# Nanobody variants against a Rhodobacterales Hpt domain

The target was an Hpt domain-containing protein from Rhodobacterales.

Target sequence: MIDWNKVHELREDIGREDFSEVVDLFLEEVELTIAALGNADRSMEHDLHFLKGSASNLGFVAFADLCRQGETAASQGNAGKVNVPEIVGIYRDSKDAFLTDFDLKLAG

Starting nanobody, numbered sequentially along the chain: EVQLVESGGGLVQPGGSLRLSCAASGFPLRYYRMSWVRQAPGKGLEWIGRIFLAGGTIYNPSLKSLVTISRDNSKNTLYLQMNSLRAEDTATYYCARADGLGPHDLGDLDIWGQGTTVTVSS

In silico complex, binder last:
Amino acid sequence: MIDWNKVHELREDIGREDFSEVVDLFLEEVELTIAALGNADRSMEHDLHFLKGSASNLGFVAFADLCRQGETAASQGNAGKVNVPEIVGIYRDSKDAFLTDFDLKLAG
Amino acid sequence: EVQLVESGGGLVQPGGSLRLSCAASGFPLRYYRMSWVRQAPGKGLEWIGRIFLAGGTIYNPSLKSLVTISRDNSKNTLYLQMNSLRAEDTATYYCARADGLGPHDLGDLDIWGQGTTVTVSS
């Protein structure tokens, strides 16, 4: 669900002082984008592309994989077949796992 | 064809202010993080800051008091407001589209503008 090696790599790249702020910005922008998925004035393909890239950067690998599958479907004209509830569910599970283990996994 | 075009550069006196614009075409700005980067003559690239989708920003600590990044998604345009300019702020200023989370990571910038030159001189 979470690739903690990716999380550690990102923290080393960003620096400990900025990492918490970057995580907060990540969670905020992802949740904004998820809430807008499927809205008539937005592109499902662009939104899922953004979510896939963001999830991959922070090691949310299960969430990233579902976003990648949805992006592919949207790019093929099958946006209506994207399982938005499943994408929302895996994100919620990934966020809960990430926040629950955050201090233990990143204490060292 | 995706493109970023900076404008608003020029000659400005020390202590002055300047607002740079970055017009995006070929992609909707609202779906991407964006960054400003500068290069002083004879120096390497220096990151200025990154704006995230919800409007949050992270700035280079050495520039944080001098700069503000904003965007207007309805105009597909990114802005850099610079205040209290000094001779050392003379540089070419670039906007760039980011494909990652690290605000100082120049390797995740996938689309760059051609730059606009700011000269701070009396």
């Amino acid at each position: 669900m979470i690739d903690w090696n990716k999380v550690h790599e990102l923290r080393e790249d960003i620096g400990r002082e900025d990492f918490s702020e970057v995580v907060d910005l990540f969670l905020e922008e992802v949740e904004l984008t998820i809430a807008a998925l499927g809205n008539a004035d937005r592109s499902m393909e662009h939104d899922l592309h953004f979510l896939k890239g963001s999830a991959s950067n922070l090691g949310f690998v299960a969430f990233a994989d579902l976003c990648r599958q949805g992006e592919t479907a949207a790019s093929q004209g099958n946006a209506g077949k994207v399982n938005v509830p499943e994408i929302v569910g895996i994100y919620r599970d990934s966020k809960d796992a990430f926040l629950t283990d955050f201090d233990l996994k990143l204490a060292g | 064809e995706v493109q970023l075009v900076e404008s608003g550069g020029g000659l400005v006196q020390p202590g002055g202010s300047l607002r740079l614009s970055c017009a995006a075409s070929g992609f909707p700005l609202r779906y991407y993080r964006m960054s400003w980067v500068r290069q002083a003559p004879g120096k390497g690239l220096e990151w200025i800051g990154r704006i995230f989708l919800a409007g949050g920003t992270i700035y280079n600590p050495s520039l944080k008091s001098l700069v503000t990044i904003s965007r207007d998604n309805s105009k597909n345009t990114l802005y850099l407001q610079m205040n209290s300019l000094r001779a050392e702020d003379t540089a070419t200023y670039y906007c760039a589209r980011a494909d990652g989370l690290g605000p100082h990571d120049l390797g995740d910038l996938d689309i760059w503008g051609q730059g606009t030159t700011v000269t701070v001189s009396s």

All structures and binding effects here were computed, and only experiments could confirm them.

## Trial 1: positions 30 and 31

The binder received two CDR1 changes, R to E at position 30 and Y to N at position 31. R30 had rested against the target's like-charged R42, while Y31 touched target R42, H46 and D47 and hydrogen-bonded to the S43 backbone. The pair was predicted to impair binding, so the starting design remained the template, the best design so far. No reliable binding mode emerged, possibly because the tyrosine's contacts were lost, though neither change was tested alone.

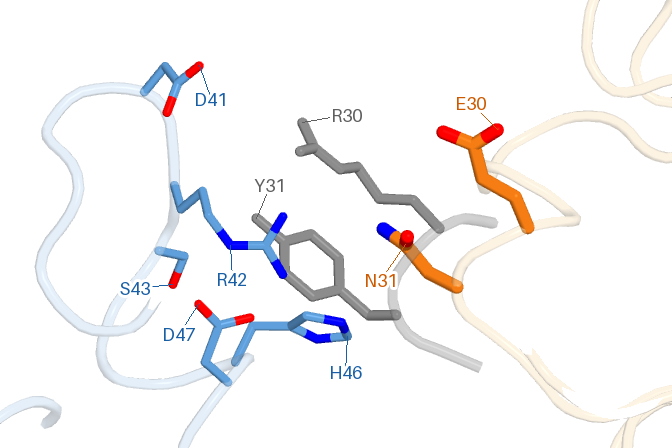
R to E at position 30 and Y to N at position 31 (old side chains gray, new orange), with target D41, R42, S43, H46 and D47 (blue). Dashes in these pictures mark polar contacts in a single prediction; only those that persist from model to model count as bonds in the text.

## Trial 2: position 99

In CDR3, D to E at position 99 lengthened a side chain that only grazed target N57. This was predicted to improve binding, and the variant became the template. E99 hydrogen-bonded to target H49, probably because the extra methylene brought its carboxylate within reach.

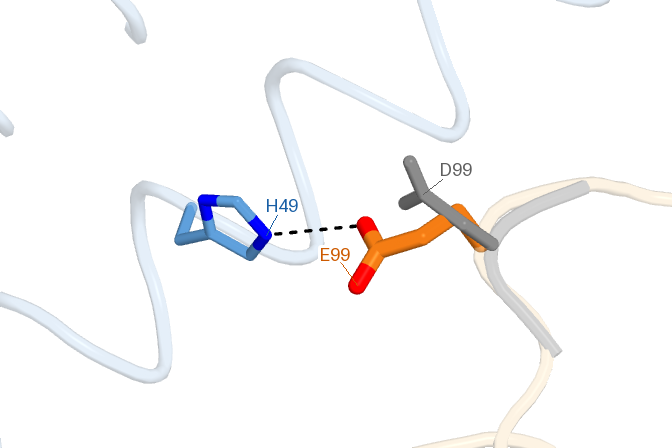
D to E at position 99, with target H49.

## Trial 3: position 33

R to Y at position 33 replaced a CDR1 arginine that formed a salt bridge with target E29, lay against F50 and hydrogen-bonded to S54. The predicted effect was deleterious. Y33 kept the F50 contact and hydrogen-bonded to E29, but the S54 bond disappeared, and binder L101 parted from target V22 and N57. A neutral ring was probably a poor substitute for the charge pair.

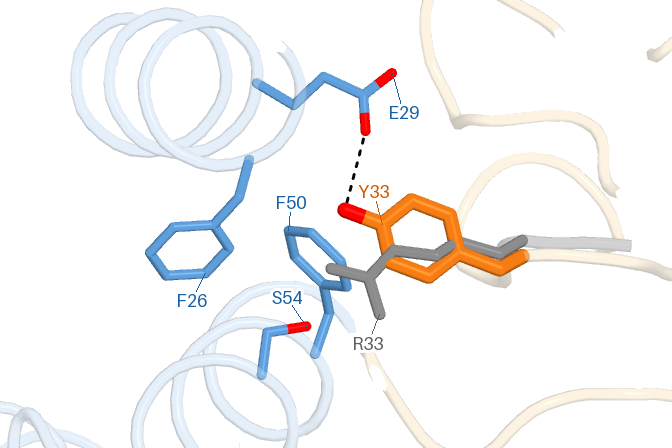
R to Y at position 33, with target F26, E29, F50 and S54.

## Trial 4: positions 30 and 103

This trial combined R to Y at position 30 with P to Y at position 103. In the template, R30 hydrogen-bonded to the target's D41 backbone, and P103 in CDR3 touched target I14. Together they were predicted to impair binding. Y103 kept I14 and added a hydrogen bond to target D18, while Y30 only brushed R42. Contacts with target H46, D47 and H49 were lost elsewhere and may have outweighed the gain.

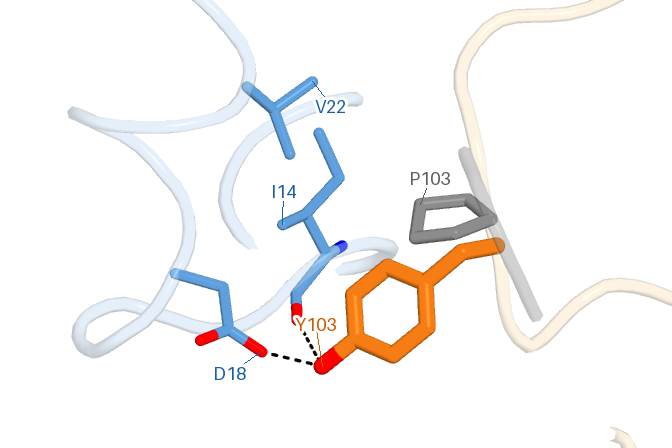
P to Y at position 103, with target I14, D18 and V22.

## Trial 5: position 28

P to T at position 28 removed a CDR1 proline resting on target H46. The change was predicted to be neutral and was not kept. T28 found no lasting partner, and the hydrogen bonds from binder R30 and E99 also disappeared, suggesting that these contacts were not essential.

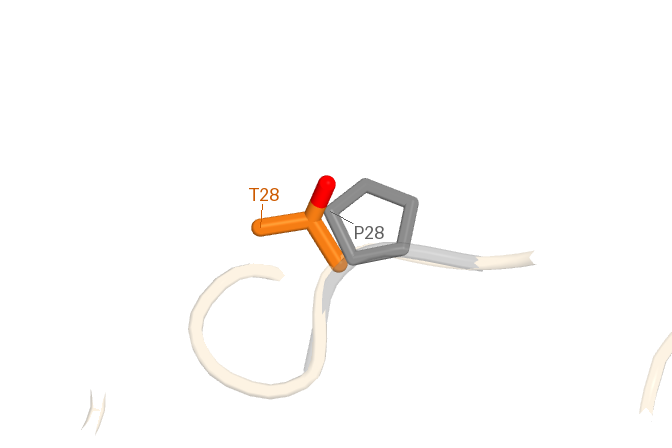
P to T at position 28, with the old binder superimposed on the new pose.

## Trial 6: position 104

H to F at position 104 altered a CDR3 residue that touched target I14 and hydrogen-bonded to the D13 backbone. Binding was predicted to be impaired. F104 lay against target V22 instead. The smaller, polar ring may have suited this position better, although the contacts left the cause uncertain.

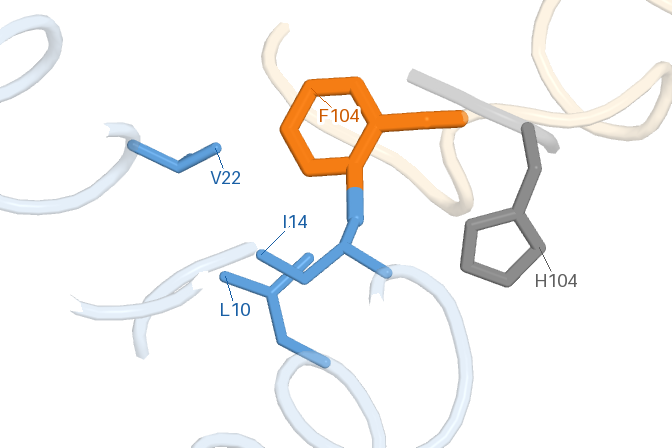
H to F at position 104, with target L10, I14 and V22 and the old binder superimposed on the new pose.

## Trial 7: position 101

L to M at position 101 replaced a CDR3 leucine nestled among target L10, V22, F26 and N57, its backbone hydrogen-bonded to N57. The change was predicted to be deleterious. M101 kept the same neighbors but lost the hydrogen bond. Branched leucine probably fitted this largely hydrophobic pocket better than flexible methionine.

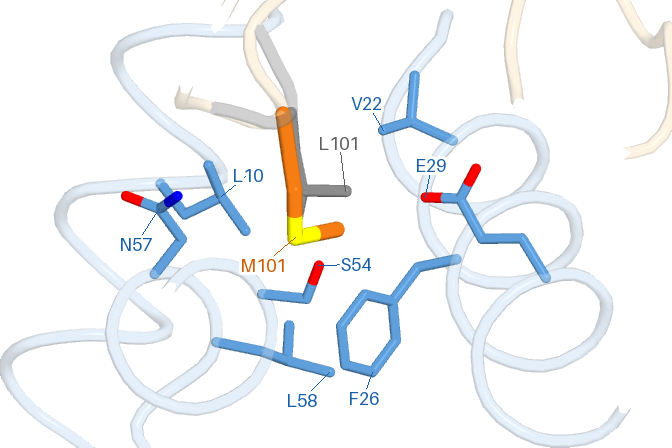
L to M at position 101, with target residues including L10, V22, F26 and N57.

## Trial 8: position 58

In CDR2, I to E at position 58 changed a residue lying against target E21, V22 and L25. This was predicted to impair binding severely. The complex could not be modelled with confidence. A carboxylate would probably be costly to bury against V22 and L25, and would be repelled by E21.

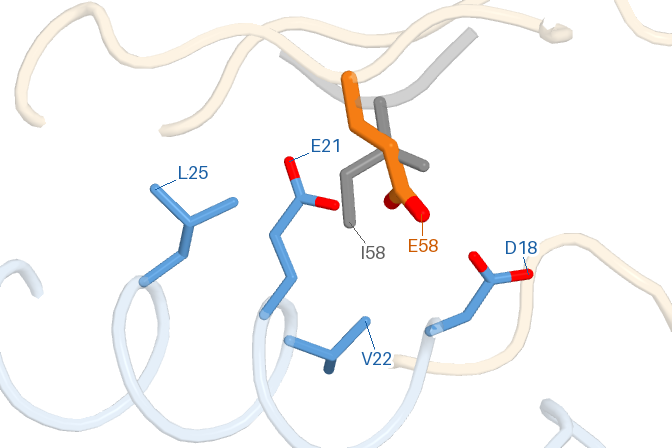
I to E at position 58, with target D18, E21, V22 and L25.

## Trial 9: position 52

F to T at position 52 removed a CDR2 ring that leaned on target L25 and E29. The predicted effect was strongly deleterious, and the binder found no dependable placement. Threonine was probably too small to cover the same helix surface.

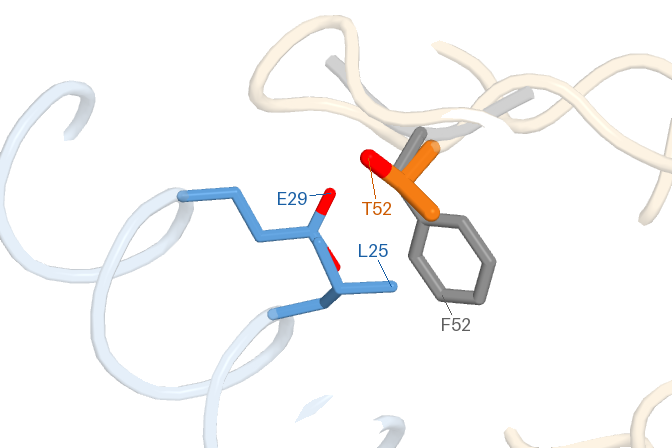
F to T at position 52, with target L25 and E29 and the variant superimposed on the template's pose.

## Trial 10: positions 31 and 104

Y to S at position 31 accompanied H to F at position 104. Y31 had engaged target R42, S43, H46 and D47, and H104 had engaged target D13 and I14. The combination was predicted to impair binding. F104 now touched target L10, D13, I14 and F26, but S31 made no stable contact, and binder P28, R30 and E99 also lost interactions. Extra packing in CDR3 apparently could not offset a loosened CDR1.

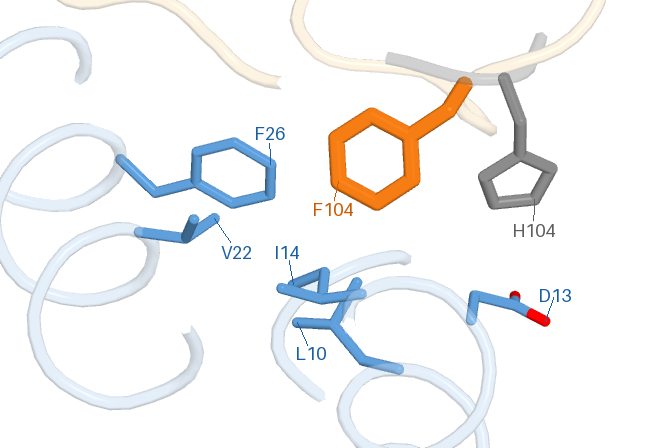
H to F at position 104, with target L10, D13, I14, V22 and F26 and the old binder superimposed on the new pose.

## Trial 11: position 53

L to R at position 53 replaced a CDR2 leucine that touched target F50 and made a backbone hydrogen bond to E29. It was predicted to be deleterious. R53 kept both interactions and added a hydrogen bond to target T33 and a salt bridge with D47. However, it approached the target's positive R42, and binder L101 lost target V22. Repulsion and the cost of desolvating arginine may have exceeded the gains.

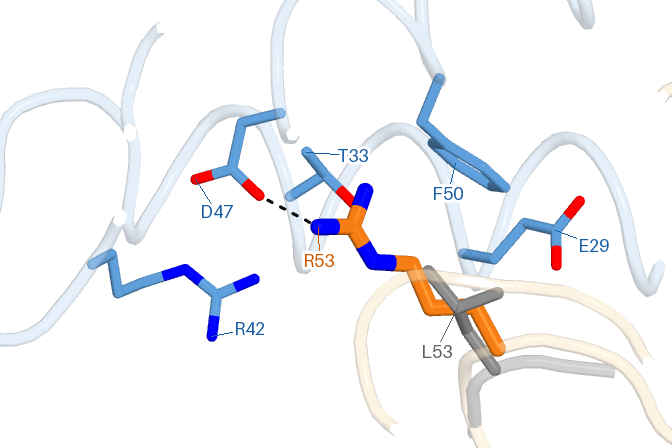
L to R at position 53, with target E29, T33, R42, D47 and F50.

## Trial 12: position 99

E to L at position 99 exchanged the glutamate that hydrogen-bonded to target H49. The prediction was impaired binding. L99 only skimmed target H49, G53 and S54. Taken with the earlier aspartate, this suggested that both reach and polarity mattered here.

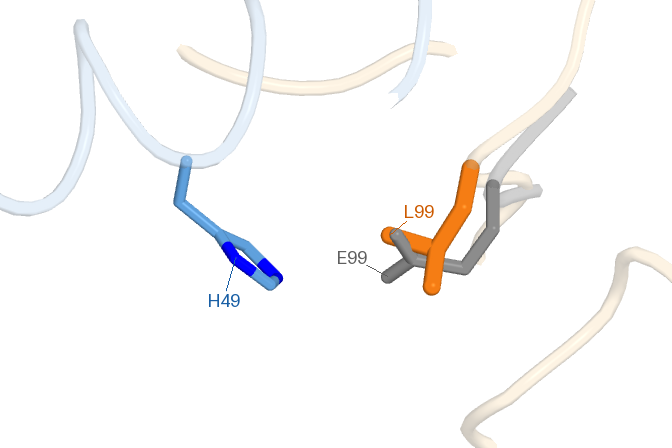
E to L at position 99, with target H49.

## Trial 13: position 101

L to N at position 101 put an amide where leucine had met target L10, V22, F26 and N57. This was predicted to be highly deleterious, and no trustworthy complex was obtained. Asparagine is close to leucine in size, so its polarity among hydrophobic neighbors was the likely cause.

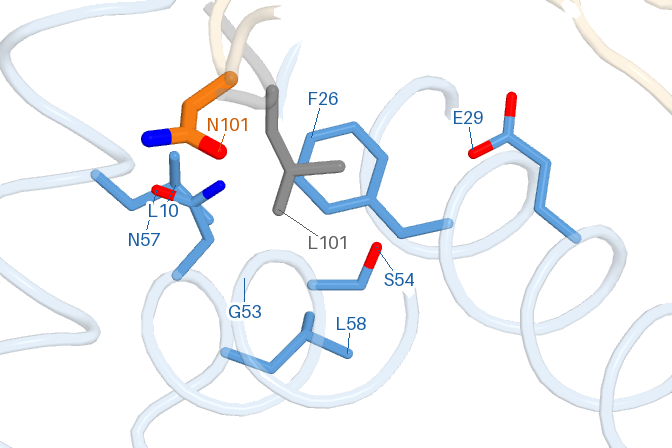
L to N at position 101, with target residues including L10, F26, N57 and L58.

## Trial 14: positions 30 and 52

R to I at position 30 was paired with F to Y at position 52. R30 had bonded to the target's D41 backbone near R42, and F52 had rested on target L25 and E29. The pair was predicted to be beneficial, and both changes entered the template. I30 made only glancing contact with R42, while Y52 kept the ring's partners. Relief of charge repulsion may have helped, but the two contributions could not be separated, and earlier pairs that removed R30 had fared poorly.

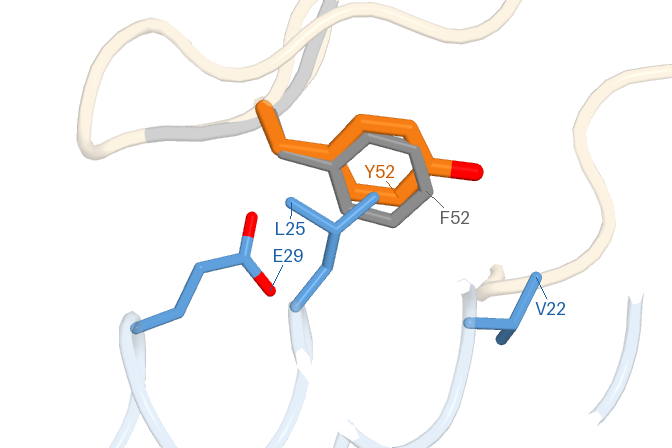
F to Y at position 52, with target V22, L25 and E29.

## Trial 15: position 52

Y to W at position 52 enlarged the ring lying on target L25 and E29. The change was predicted to impair binding. W52 retained both partners, but target V22 now touched binder P103 instead of L101. The bulkier indole may have shifted how CDR3 sat.

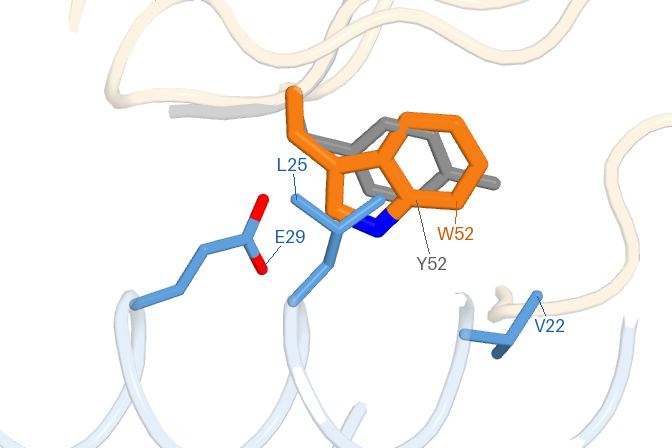
Y to W at position 52, with target V22, L25 and E29.

## Trial 16: positions 31 and 101

Y to F at position 31 came with L to T at position 101. Y31 had contacted target R42, S43, H46 and D47, and L101 had contacted target L10, V22, F26, N57 and L58. Binding was predicted to be greatly impaired, with no reliable arrangement of the partners. Phenylalanine lacks tyrosine's hydrogen-bonding hydroxyl, and threonine is shorter and more polar than leucine, so either or both could have been responsible.

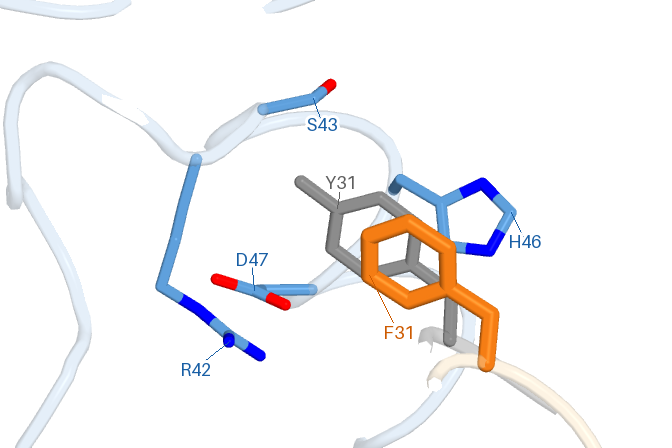
Y to F at position 31, with target R42, S43, H46 and D47.

## Trial 17: position 102

G to N at position 102 added a side chain where CDR3 had scarcely reached target I14 and N57. The change was predicted to improve binding and was carried into the template. N102 settled against I14, while binder H104 lost its hydrogen bond to target D13. Filling the space beside I14 was plausibly worth more than that bond.

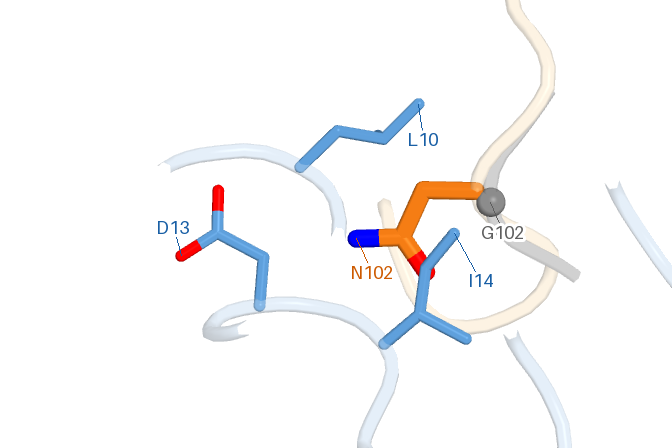
G to N at position 102, with target L10, D13 and I14.

## Trial 18: positions 54 and 58

CDR2 received A to V at position 54 and I to Y at position 58. A54 had touched target E28, and I58 had touched target E21, V22 and L25. The pair was predicted to be strongly deleterious. V54 added target E29 and L32, whereas Y58 left V22 and L25 and hydrogen-bonded to D18. Binder L101 also lost target L10 and V22. The larger residues probably disturbed the hydrophobic packing, though their separate effects were unknown.

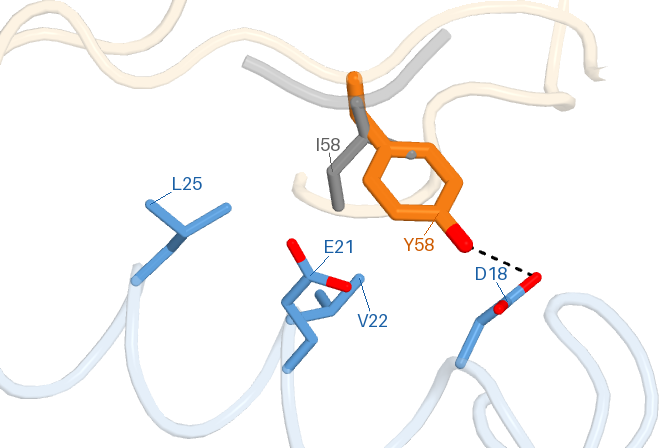
I to Y at position 58, with target D18, E21, V22 and L25.

## Trial 19: position 101

L to R at position 101 introduced a charge where leucine sat among target L10, V22, F26 and N57. It was predicted to impair binding sharply. R101 reached target E9 and formed a salt bridge with D13, but lost V22 and the backbone bond to N57. Binder R33, I58 and H104 lost target F50, V22 and I14, respectively. Despite some new contacts elsewhere, accommodating the long, charged side chain seemed to unsettle the wider interface.

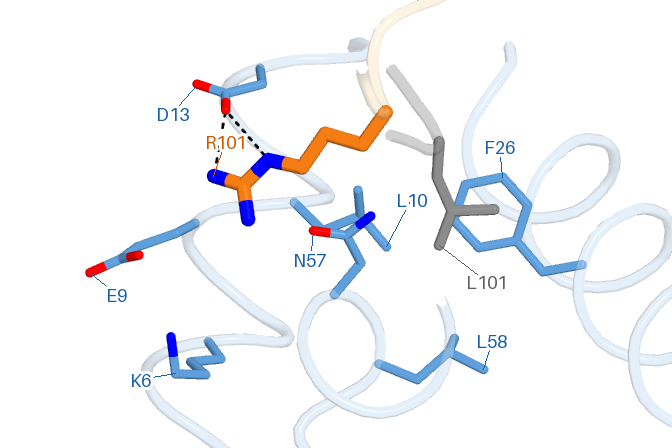
L to R at position 101, with target residues including E9, L10, D13, F26 and N57.

## The resulting design

The best design was the template from trial 17, predicted to bind far better than the start. It carried R to I at position 30, F to Y at position 52, D to E at position 99 and G to N at position 102.

Final sequence: EVQLVESGGGLVQPGGSLRLSCAASGFPLIYYRMSWVRQAPGKGLEWIGRIYLAGGTIYNPSLKSLVTISRDNSKNTLYLQMNSLRAEDTATYYCARAEGLNPHDLGDLDIWGQGTTVTVSS

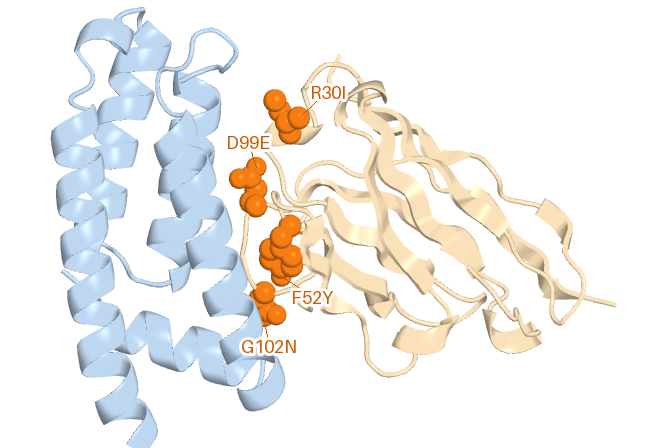
The final complex, with the target pale blue, the binder pale orange and side chains that differ from the start as orange spheres.

## What the target wants from a binder

The predictions favored closely fitted hydrophobic side chains over target L10, V22, L25 and F26. On the binder, that meant leucine at position 101, isoleucine at 58 and a single aromatic ring at 52, with leucine at 53 against target F50.

Around this core, they favored binder R33 pairing with target E29, Y31 spanning target R42, S43, H46 and D47, and E99 reaching target H49. Binder N102 and H104 were preferred beside target I14. Position 28 tolerated threonine, while isoleucine at 30 was supported only together with Y52.

The predictions argued against polar or charged residues at binder positions 58 and 101, a much smaller or larger side chain at 52, and giving up the charge at 33. New hydrogen bonds and salt bridges did not pay when they came at the expense of the core's hydrophobic packing.